# Reading a Nanobody Interface on an AMP-Binding Enzyme

The target is an AMP-binding enzyme from Actinomycetes, possibly just one domain of it. The site centres on its C-terminal helix and tail, together with a nearby strand and loop.

Target sequence: MIVGRIKDVINRAGEKVSAEEVERQLRTHPAVQDAAVIGVADTVLGERTYAFVVLDQADIRPSAMKEFLRGRGLATYKIPDRLIPVPQLPRTPMGKVDKKALRKLAPAVE

Starting nanobody: QVQLVETGGGLVQAGGSLRLSCAASGRTISKYALAWFRQAPGTEREFVALISSRGGTFYADSVKGRFVISRDNDKNMAYLQMNSLKSEDTAIYYCGAAKGFGDWNITSRRSYDYWGQGTQVTVSS

Predicted complex (target, then binder):
């Protein structure tokens, strides 16, 4: 089955956010073992950016991760709206990150 | 305010099955993640399984393939089907509910705002 590429670009209030770019920036943090970025439907913005991160240190907070991304020079609209620590990322039988499963895990939007 | 009540616990032989229910009241659970945690004597409450508001599931490695979590939003219920039970599964099982996960890992008990009183599951060998 062919995996569509549409999930790699998030349209947040008219601004296009590359999931791959944000994932790469997150992975530069020394505590980040793995990261996956998705768009989640949002009534106000069209989509919100959710980042799921596997951390090797349980005490790192999402706000510190957002400040890290700002320090890397990532544009404000590309900073994830939600950063969600998980113990591991779900994977397909082929070993790819299962972003469909991640969308199902995402909490309800306010 | 969400109130949670677990039922369905009991004594079961190893290899057997049991189904736990979590009845919610006060608010509909449609926007909540629901989880089962368990606690054996002398241990910390540990994560078992969760089901998100969108139906996504996540399982602890120790129960993967044996336990199935599900939800029925119309009945305001969550369920844990436990198959191939082992003596190590003996514990008090707690249902928890979270609207978001805050700043915590999705498997951390700190992510869950509401809890039931627990139901005892005892697996005999």
């Amino acid at each position: 089955m062919i995996v569509g590429r549409i999930k790699d670009v998030i349209n947040r209030a008219g601004e296009k956010v590359s999931a791959e770019e944000v994932e790469r920036q997150l992975r530069t943090h020394p505590a980040v073992q793995d990261a996956a970025v998705i768009g989640v439907a949002d009534t106000v913005l069209g989509e919100r950016t959710y980042a799921f991160v596997v951390l090797d240190q349980a005490d790192i907070r999402p706000s510190a991760m957002k400040e890290f991304l700002r320090g890397r020079g990532l544009a404000t609209y590309k900073i994830p709206d939600r950063l969600i620590p998980v113990p591991q990322l779900p994977r397909t039988p082929m070993g790819k990150v299962d972003k469909k499963a991640l969308r199902k895990l995402a909490p309800a939007v306010e | 305010q969400v109130q949670l009540v677990e039922t369905g616990g009991g004594l079961v032989q190893a290899g057997g099955s049991l189904r736990l229910s979590c009845a919610a009241s006060g608010r509909t659970i449609s926007k909540y993640a629901l989880a089962w945690f368990r606690q054996a004597p002398g241990t910390e409450r540990e994560f078992v399984a969760l089901i998100s508001s969108r139906g996504g599931t996540f399982y602890a490695d120790s129960v993967k393939g044996r336990f199935v979590i599900s939800r029925d939003n119309d009945k305001n219920m969550a369920y844990l089907q436990m198959n191939s039970l082992k003596s190590e599964d003996t514990a008090i099982y707690y249902c928890g509910a979270a609207k978001g996960f805050g700043d915590w890992n999705i498997t951390s008990r700190r992510s869950y705002d509401y809890w039931g009183q627990g139901t005892q599951v005892t697996v005999s060998s």

All structures here are predicted, and every verdict on binding is computed from them, not measured. Numbering runs sequentially along each chain, not by an antibody scheme. Residues belong to the nanobody unless marked as the target's, and each candidate is built on the running best.

## 1. Ile106 to Ser

Ile106, in the CDR3 loop, rests against target Val86 and shares a backbone hydrogen bond with target Pro85. Can a small polar residue take its place?

Result: By the model, this candidate is far less likely to bind, and no reliable pose emerges. Serine offers the same backbone, so the loss probably reflects missing hydrophobic bulk.

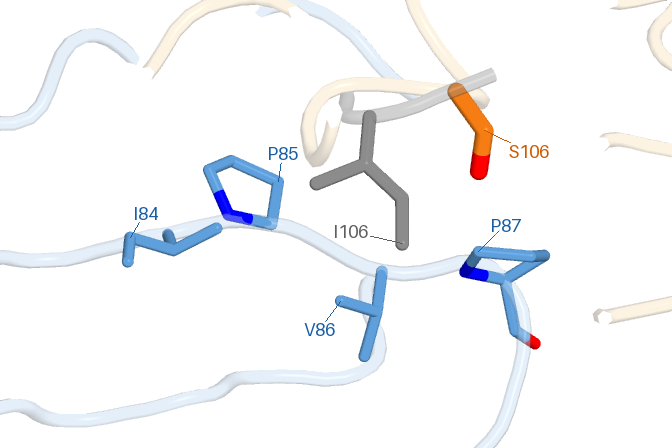
Ile106 to Ser beside target Pro85 and Val86, with the old side chain gray, the new one orange and the target blue. Dashes in these pictures mark polar contacts in a single prediction; the description keeps to bonds found in a majority of the models.

## 2. Lys31 to Ile and Arg54 to Trp

Lys31 in CDR1 touches target Ala108. Arg54 in CDR2 lies against target Lys104 and Ala106 and hydrogen-bonds to the target backbone at Ala106 and Pro107. What if both become hydrophobic?

Result: Binding is predicted to be much less likely, with no dependable pose. Tryptophan may fail to replace arginine's hydrogen bonds, though either change could be responsible.

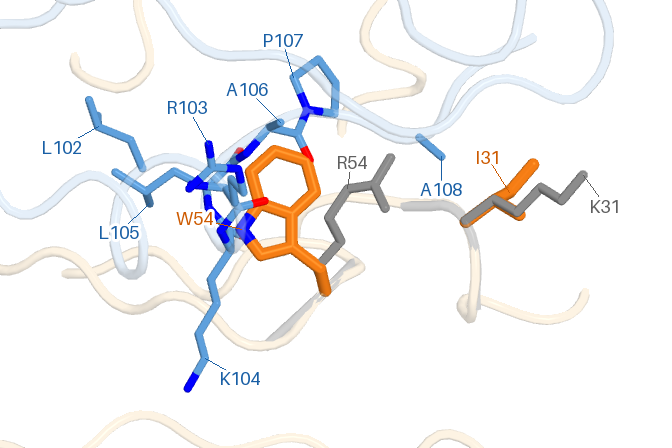
Arg54 to Trp and Lys31 to Ile, overlaid on the earlier pose near target Leu102 through Ala108.

## 3. Leu50 to Val

Leu50 in CDR2 only grazes target Leu105. Does shortening it matter?

Result: The model finds binding far less likely and cannot place the nanobody with confidence. So light a contact does not explain the drop.

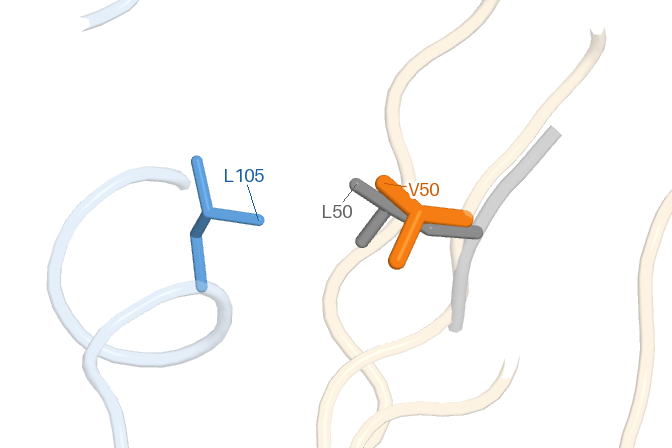
Leu50 to Val beside target Leu105.

## 4. Ser53 to Tyr and Phe58 to Arg

In CDR2, Ser53 brushes target Ala106 through Ala108, while Phe58 leans on target Pro87 and Gln88. What follows from adding one ring and replacing another with a charge?

Result: The pose becomes uncertain, and the candidate is much less likely to bind, by the model. Aromatic rings often sit well on proline, so losing Phe58 is a plausible cause.

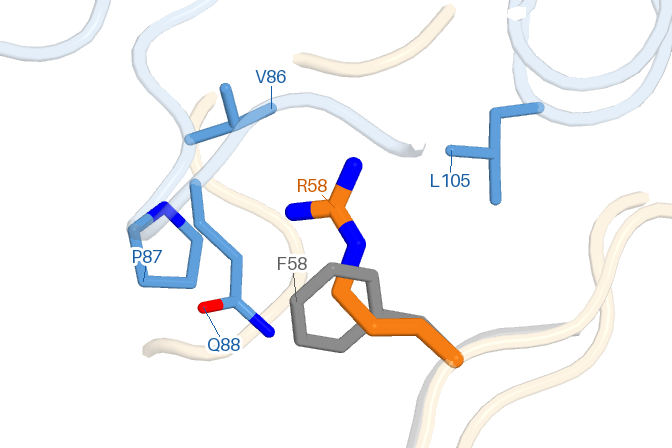
Phe58 to Arg, overlaid on the earlier pose near target Pro87 and Gln88.

## 5. Leu50 to Phe and Asp103 to Met

Leu50 lightly touches target Leu105, and Asp103 in CDR3 meets target Pro62. Do larger nonpolar side chains suit these spots?

Result: The prediction makes binding far less likely and gives no trustworthy pose. Crowding is possible, but the two effects cannot be separated.

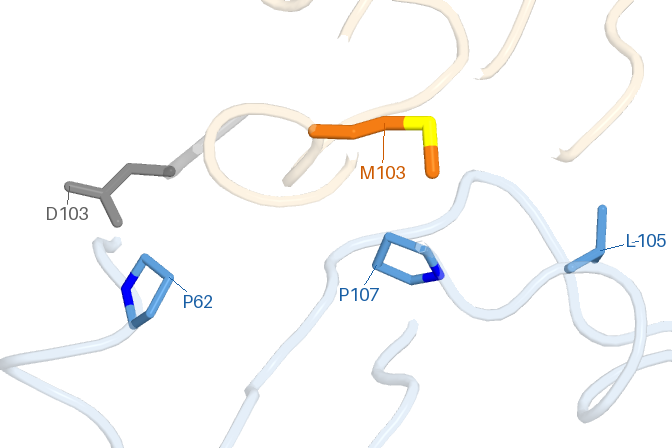
Asp103 to Met, overlaid on the earlier pose near target Pro62, Leu105 and Pro107.

## 6. Asp103 to Leu

What if Asp103 alone, still facing target Pro62, becomes nonpolar?

Result: This too is far less likely to bind, by the model. Leucine still reaches target Pro62, but Arg54 loses its hydrogen bond to target Pro107 and Asn105 leaves target Val86. Aspartate may help position the loop.

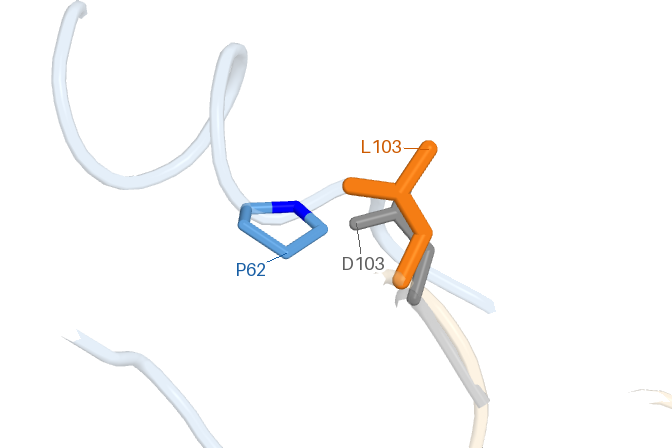
Asp103 to Leu beside target Pro62.

## 7. Phe101 to Glu

Phe101 in CDR3 sits against target Pro107. How does an acid fare there?

Result: The model rates binding less likely. Glu101 only skims target Arg82, and Asn105 leaves target Val86. Asp103 gains a salt bridge to target Lys66 and a hydrogen bond to the backbone of target Leu83, while Trp104 meets target Pro107. These gains apparently do not repay the lost ring.

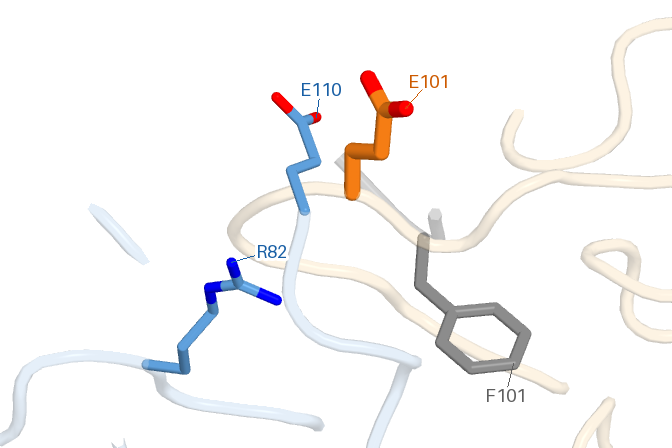
Phe101 to Glu near target Arg82 and Glu110, with the old binder overlaid on the new pose.

## 8. Arg54 to Lys and Gly55 to Leu

Arg54 hydrogen-bonds to the target's tail, and Gly55 just reaches target Lys104. What happens with a different positive residue and a larger neighbour?

Result: Binding becomes less likely, by the model. Lys54 keeps only the packing against target Lys104, and Leu55 finds no stable contact. Charge alone seems not to replace arginine's hydrogen bonds, though losing glycine may also matter.

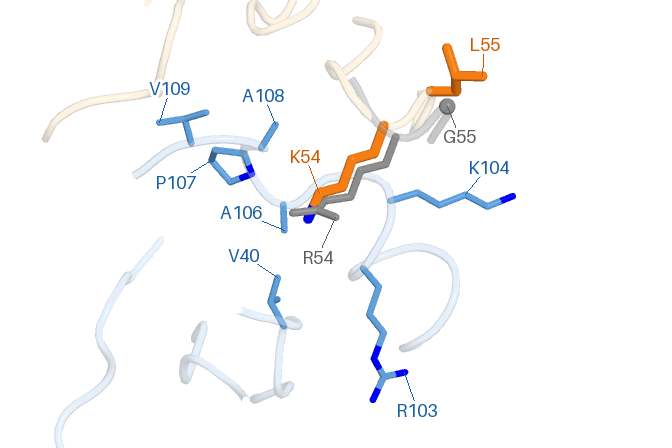
Arg54 to Lys and Gly55 to Leu near target Lys104, Ala106 and Pro107.

## 9. Ser53 to Tyr

Ser53 makes only glancing contact with the target's tail. What does tyrosine do with Phe58 left in place?

Result: The candidate is about as likely to bind, by the model, so the starting design remains the running best. Tyr53 lies on target Pro107 and Ala108, and the Gly102 backbone hydrogen-bonds to target Arg82, but Arg54 loses its bonds to the tail. This apparently even trade points to Phe58 to Arg as the main problem in candidate 4.

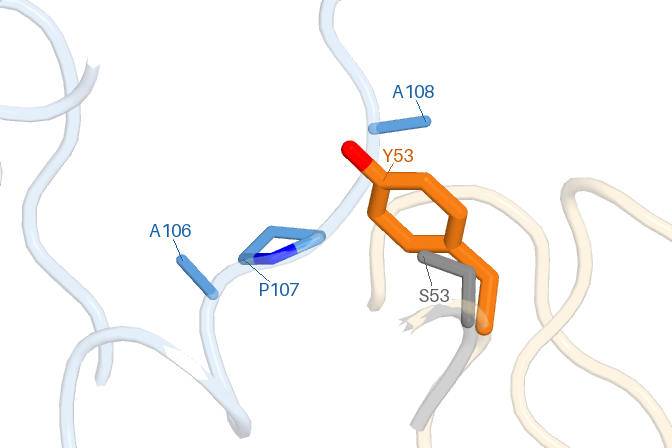
Ser53 to Tyr beside target Ala106, Pro107 and Ala108.

## 10. Phe101 to Leu and Trp104 to Thr

Phe101 rests on target Pro107, and Trp104 brushes target Pro85. Can smaller residues stand in for both CDR3 aromatics?

Result: With no reliable pose, the model judges binding much less likely. Lost packing on the prolines may be why, though neither change is tested alone.

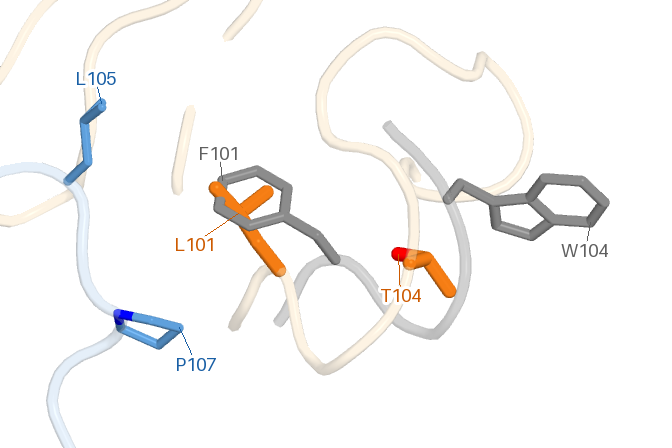
Phe101 to Leu and Trp104 to Thr near target Leu105 and Pro107.

## 11. Lys31 to Tyr and Asn105 to Leu

Lys31 touches target Ala108, while Asn105 in CDR3 lies against target Pro85 and Val86. How do less polar residues compare?

Result: This candidate is more likely to bind, by the model, and both changes enter the running best. Nanobody Leu105 spans target Pro85 through Pro87, whereas Tyr31 only grazes target Ala108 and Val109. Ile106 now reaches target Pro87, and Ser53 hydrogen-bonds to the backbone of target Ala108. Leucine plausibly suits this nonpolar stretch, but the gain belongs to the pair.

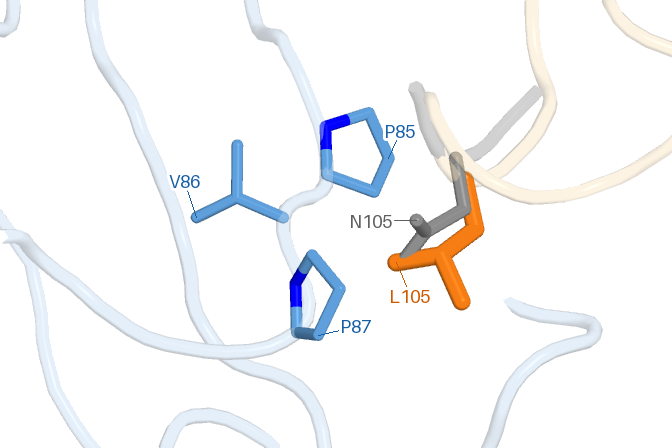
Asn105 to Leu beside target Pro85, Val86 and Pro87.

## 12. Ile106 to Arg

Ile106 now covers target Val86 and Pro87 and keeps its backbone bond to target Pro85. Does a long, charged side chain fit?

Result: Binding is far less likely in the prediction, and the pose is unresolved. As with serine, a polar residue seems poorly matched to this surface.

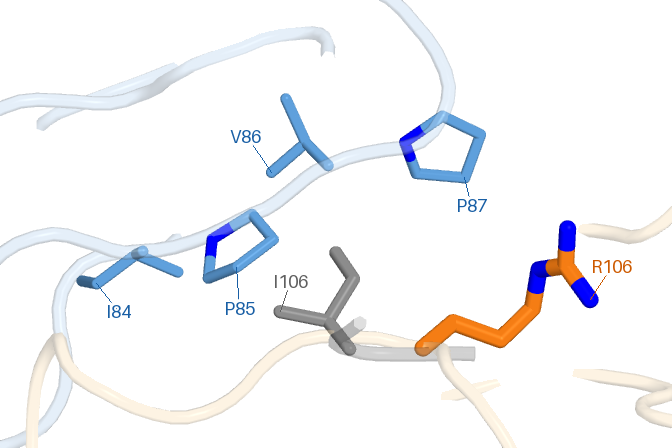
Ile106 to Arg, overlaid on the earlier pose near target Ile84 through Pro87.

## 13. Trp104 to Met

In the running best, Trp104 leans on target Arg61. What does a slimmer, flexible side chain do?

Result: The model finds binding more likely, making this the running best. Met104 itself hardly touches target Pro85, but the Gly100 backbone gains a hydrogen bond to target Arg82, and Ile106 reaches target Leu105. Removing the bulky ring may let CDR3 settle closer.

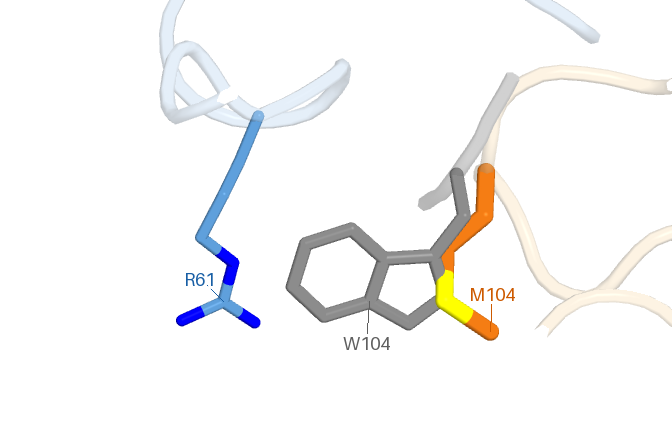
Trp104 to Met near target Arg61.

## 14. Gly56 to Glu and Leu105 to Lys

Gly56 in CDR2 bonds backbone to backbone with target Lys104, and nanobody Leu105 covers target Pro85 through Pro87. Can these positions carry charges?

Result: The pair is much less likely to bind, by the model, and has no convincing pose. Glutamate may crowd the backbone contact, or lysine may suit the nonpolar patch poorly.

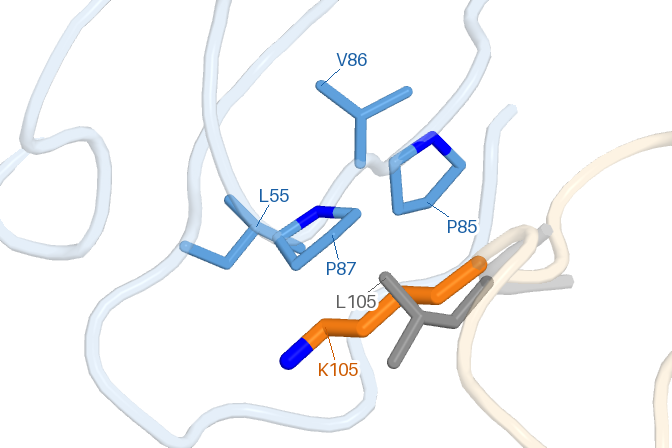
Nanobody Leu105 to Lys near target Leu55 and Pro85 through Pro87.

## 15. Gly56 to Asn and Gly100 to Val

Both glycines hydrogen-bond through their backbones, Gly56 to target Lys104 and Gly100 to target Arg82. Is there room for side chains?

Result: No firm pose appears, and binding is predicted to be far less likely. One or both positions may depend on glycine's small size or unusual backbone angles.

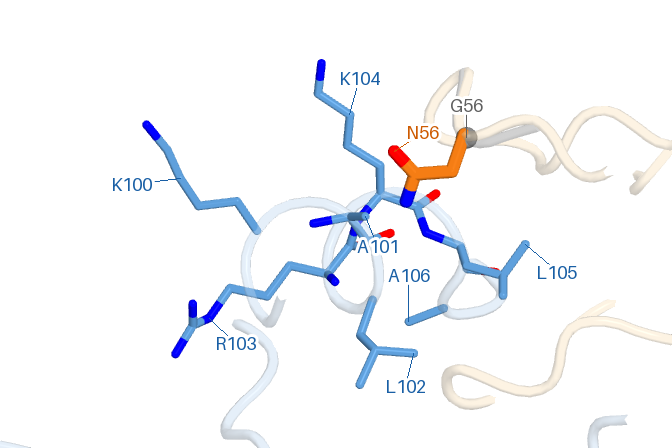
Gly56 to Asn, overlaid on the earlier pose near target Lys100 through Ala106.

## 16. Ser53 to Leu and Leu105 to Ala

Ser53 bonds to the backbone of target Ala108, and nanobody Leu105 lies across target Pro85 through Pro87. What if the first grows and the second shrinks?

Result: By the model, binding is much less likely and the placement unreliable. Leucine cannot make serine's side-chain bond and alanine covers little surface, so both may contribute.

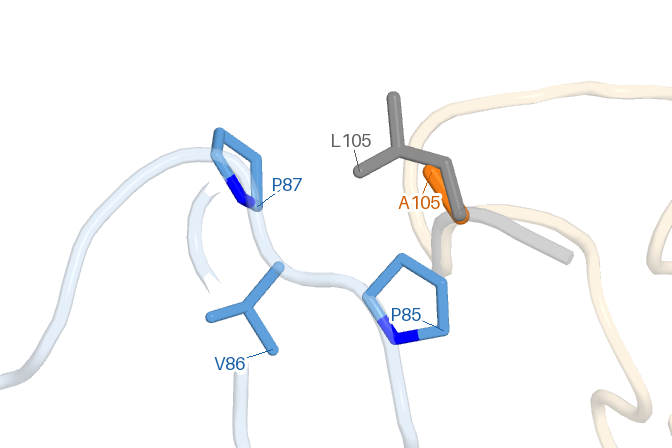
Nanobody Leu105 to Ala, overlaid on the earlier pose near target Pro85 through Pro87.

## 17. Ser52 to Thr and Thr107 to Val

Ser52 in CDR2 bonds to the backbone of target Lys104 and touches target Leu105. Thr107 in CDR3 rests on target Pro87. Are similarly shaped residues interchangeable here?

Result: The candidate is far less likely to bind, by the model. Both positions keep their contacts, but Ser53 loses its bond to target Ala108 and Ile106 leaves target Leu105. Small shifts may spread to neighbouring residues.

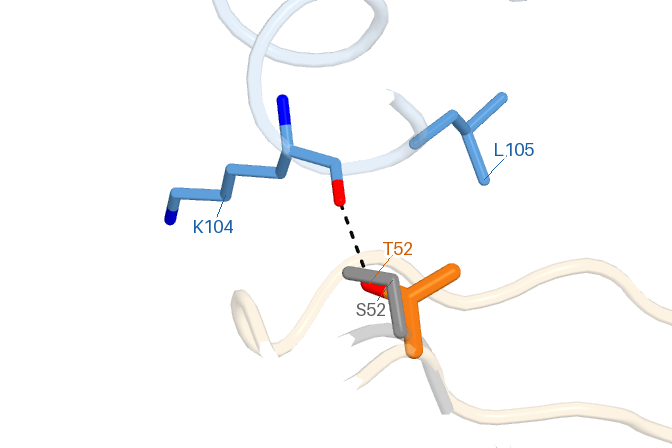
Ser52 to Thr beside target Lys104 and Leu105.

## What the target wants

The overall best is candidate 13, carrying Lys31 to Tyr, Trp104 to Met and Asn105 to Leu. The model rates it more likely to bind than the start, with moderate confidence in its interface.

Final nanobody: QVQLVETGGGLVQAGGSLRLSCAASGRTISYYALAWFRQAPGTEREFVALISSRGGTFYADSVKGRFVISRDNDKNMAYLQMNSLKSEDTAIYYCGAAKGFGDMLITSRRSYDYWGQGTQVTVSS

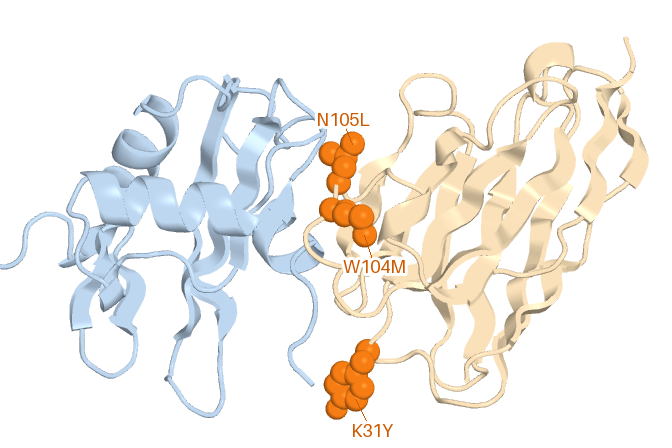
The final complex, with the target pale blue, the binder pale orange and side chains that differ from the start as orange spheres.

The predictions favor nonpolar cover for target Pro85 through Pro87, supplied by the nanobody's Leu105, Ile106 and Phe58, with Thr107 alongside. They also favor Phe101 against target Pro107, Asp103 by target Pro62, and methionine over tryptophan at nanobody position 104.

Along the target's helix end and tail, the favored contacts are hydrogen bonds to the backbone from Ser52, Ser53, Arg54 and Gly56. Gly100 bonds to target Arg82, and Lys99 forms a salt bridge with target Glu110 that no candidate tests.

The predictions argue against polar residues at nanobody position 106 and, from paired changes only, against shrinking or charging its Leu105 or enlarging the interface glycines. Even conservative changes deserve caution, including at Leu50, which scarcely meets the target.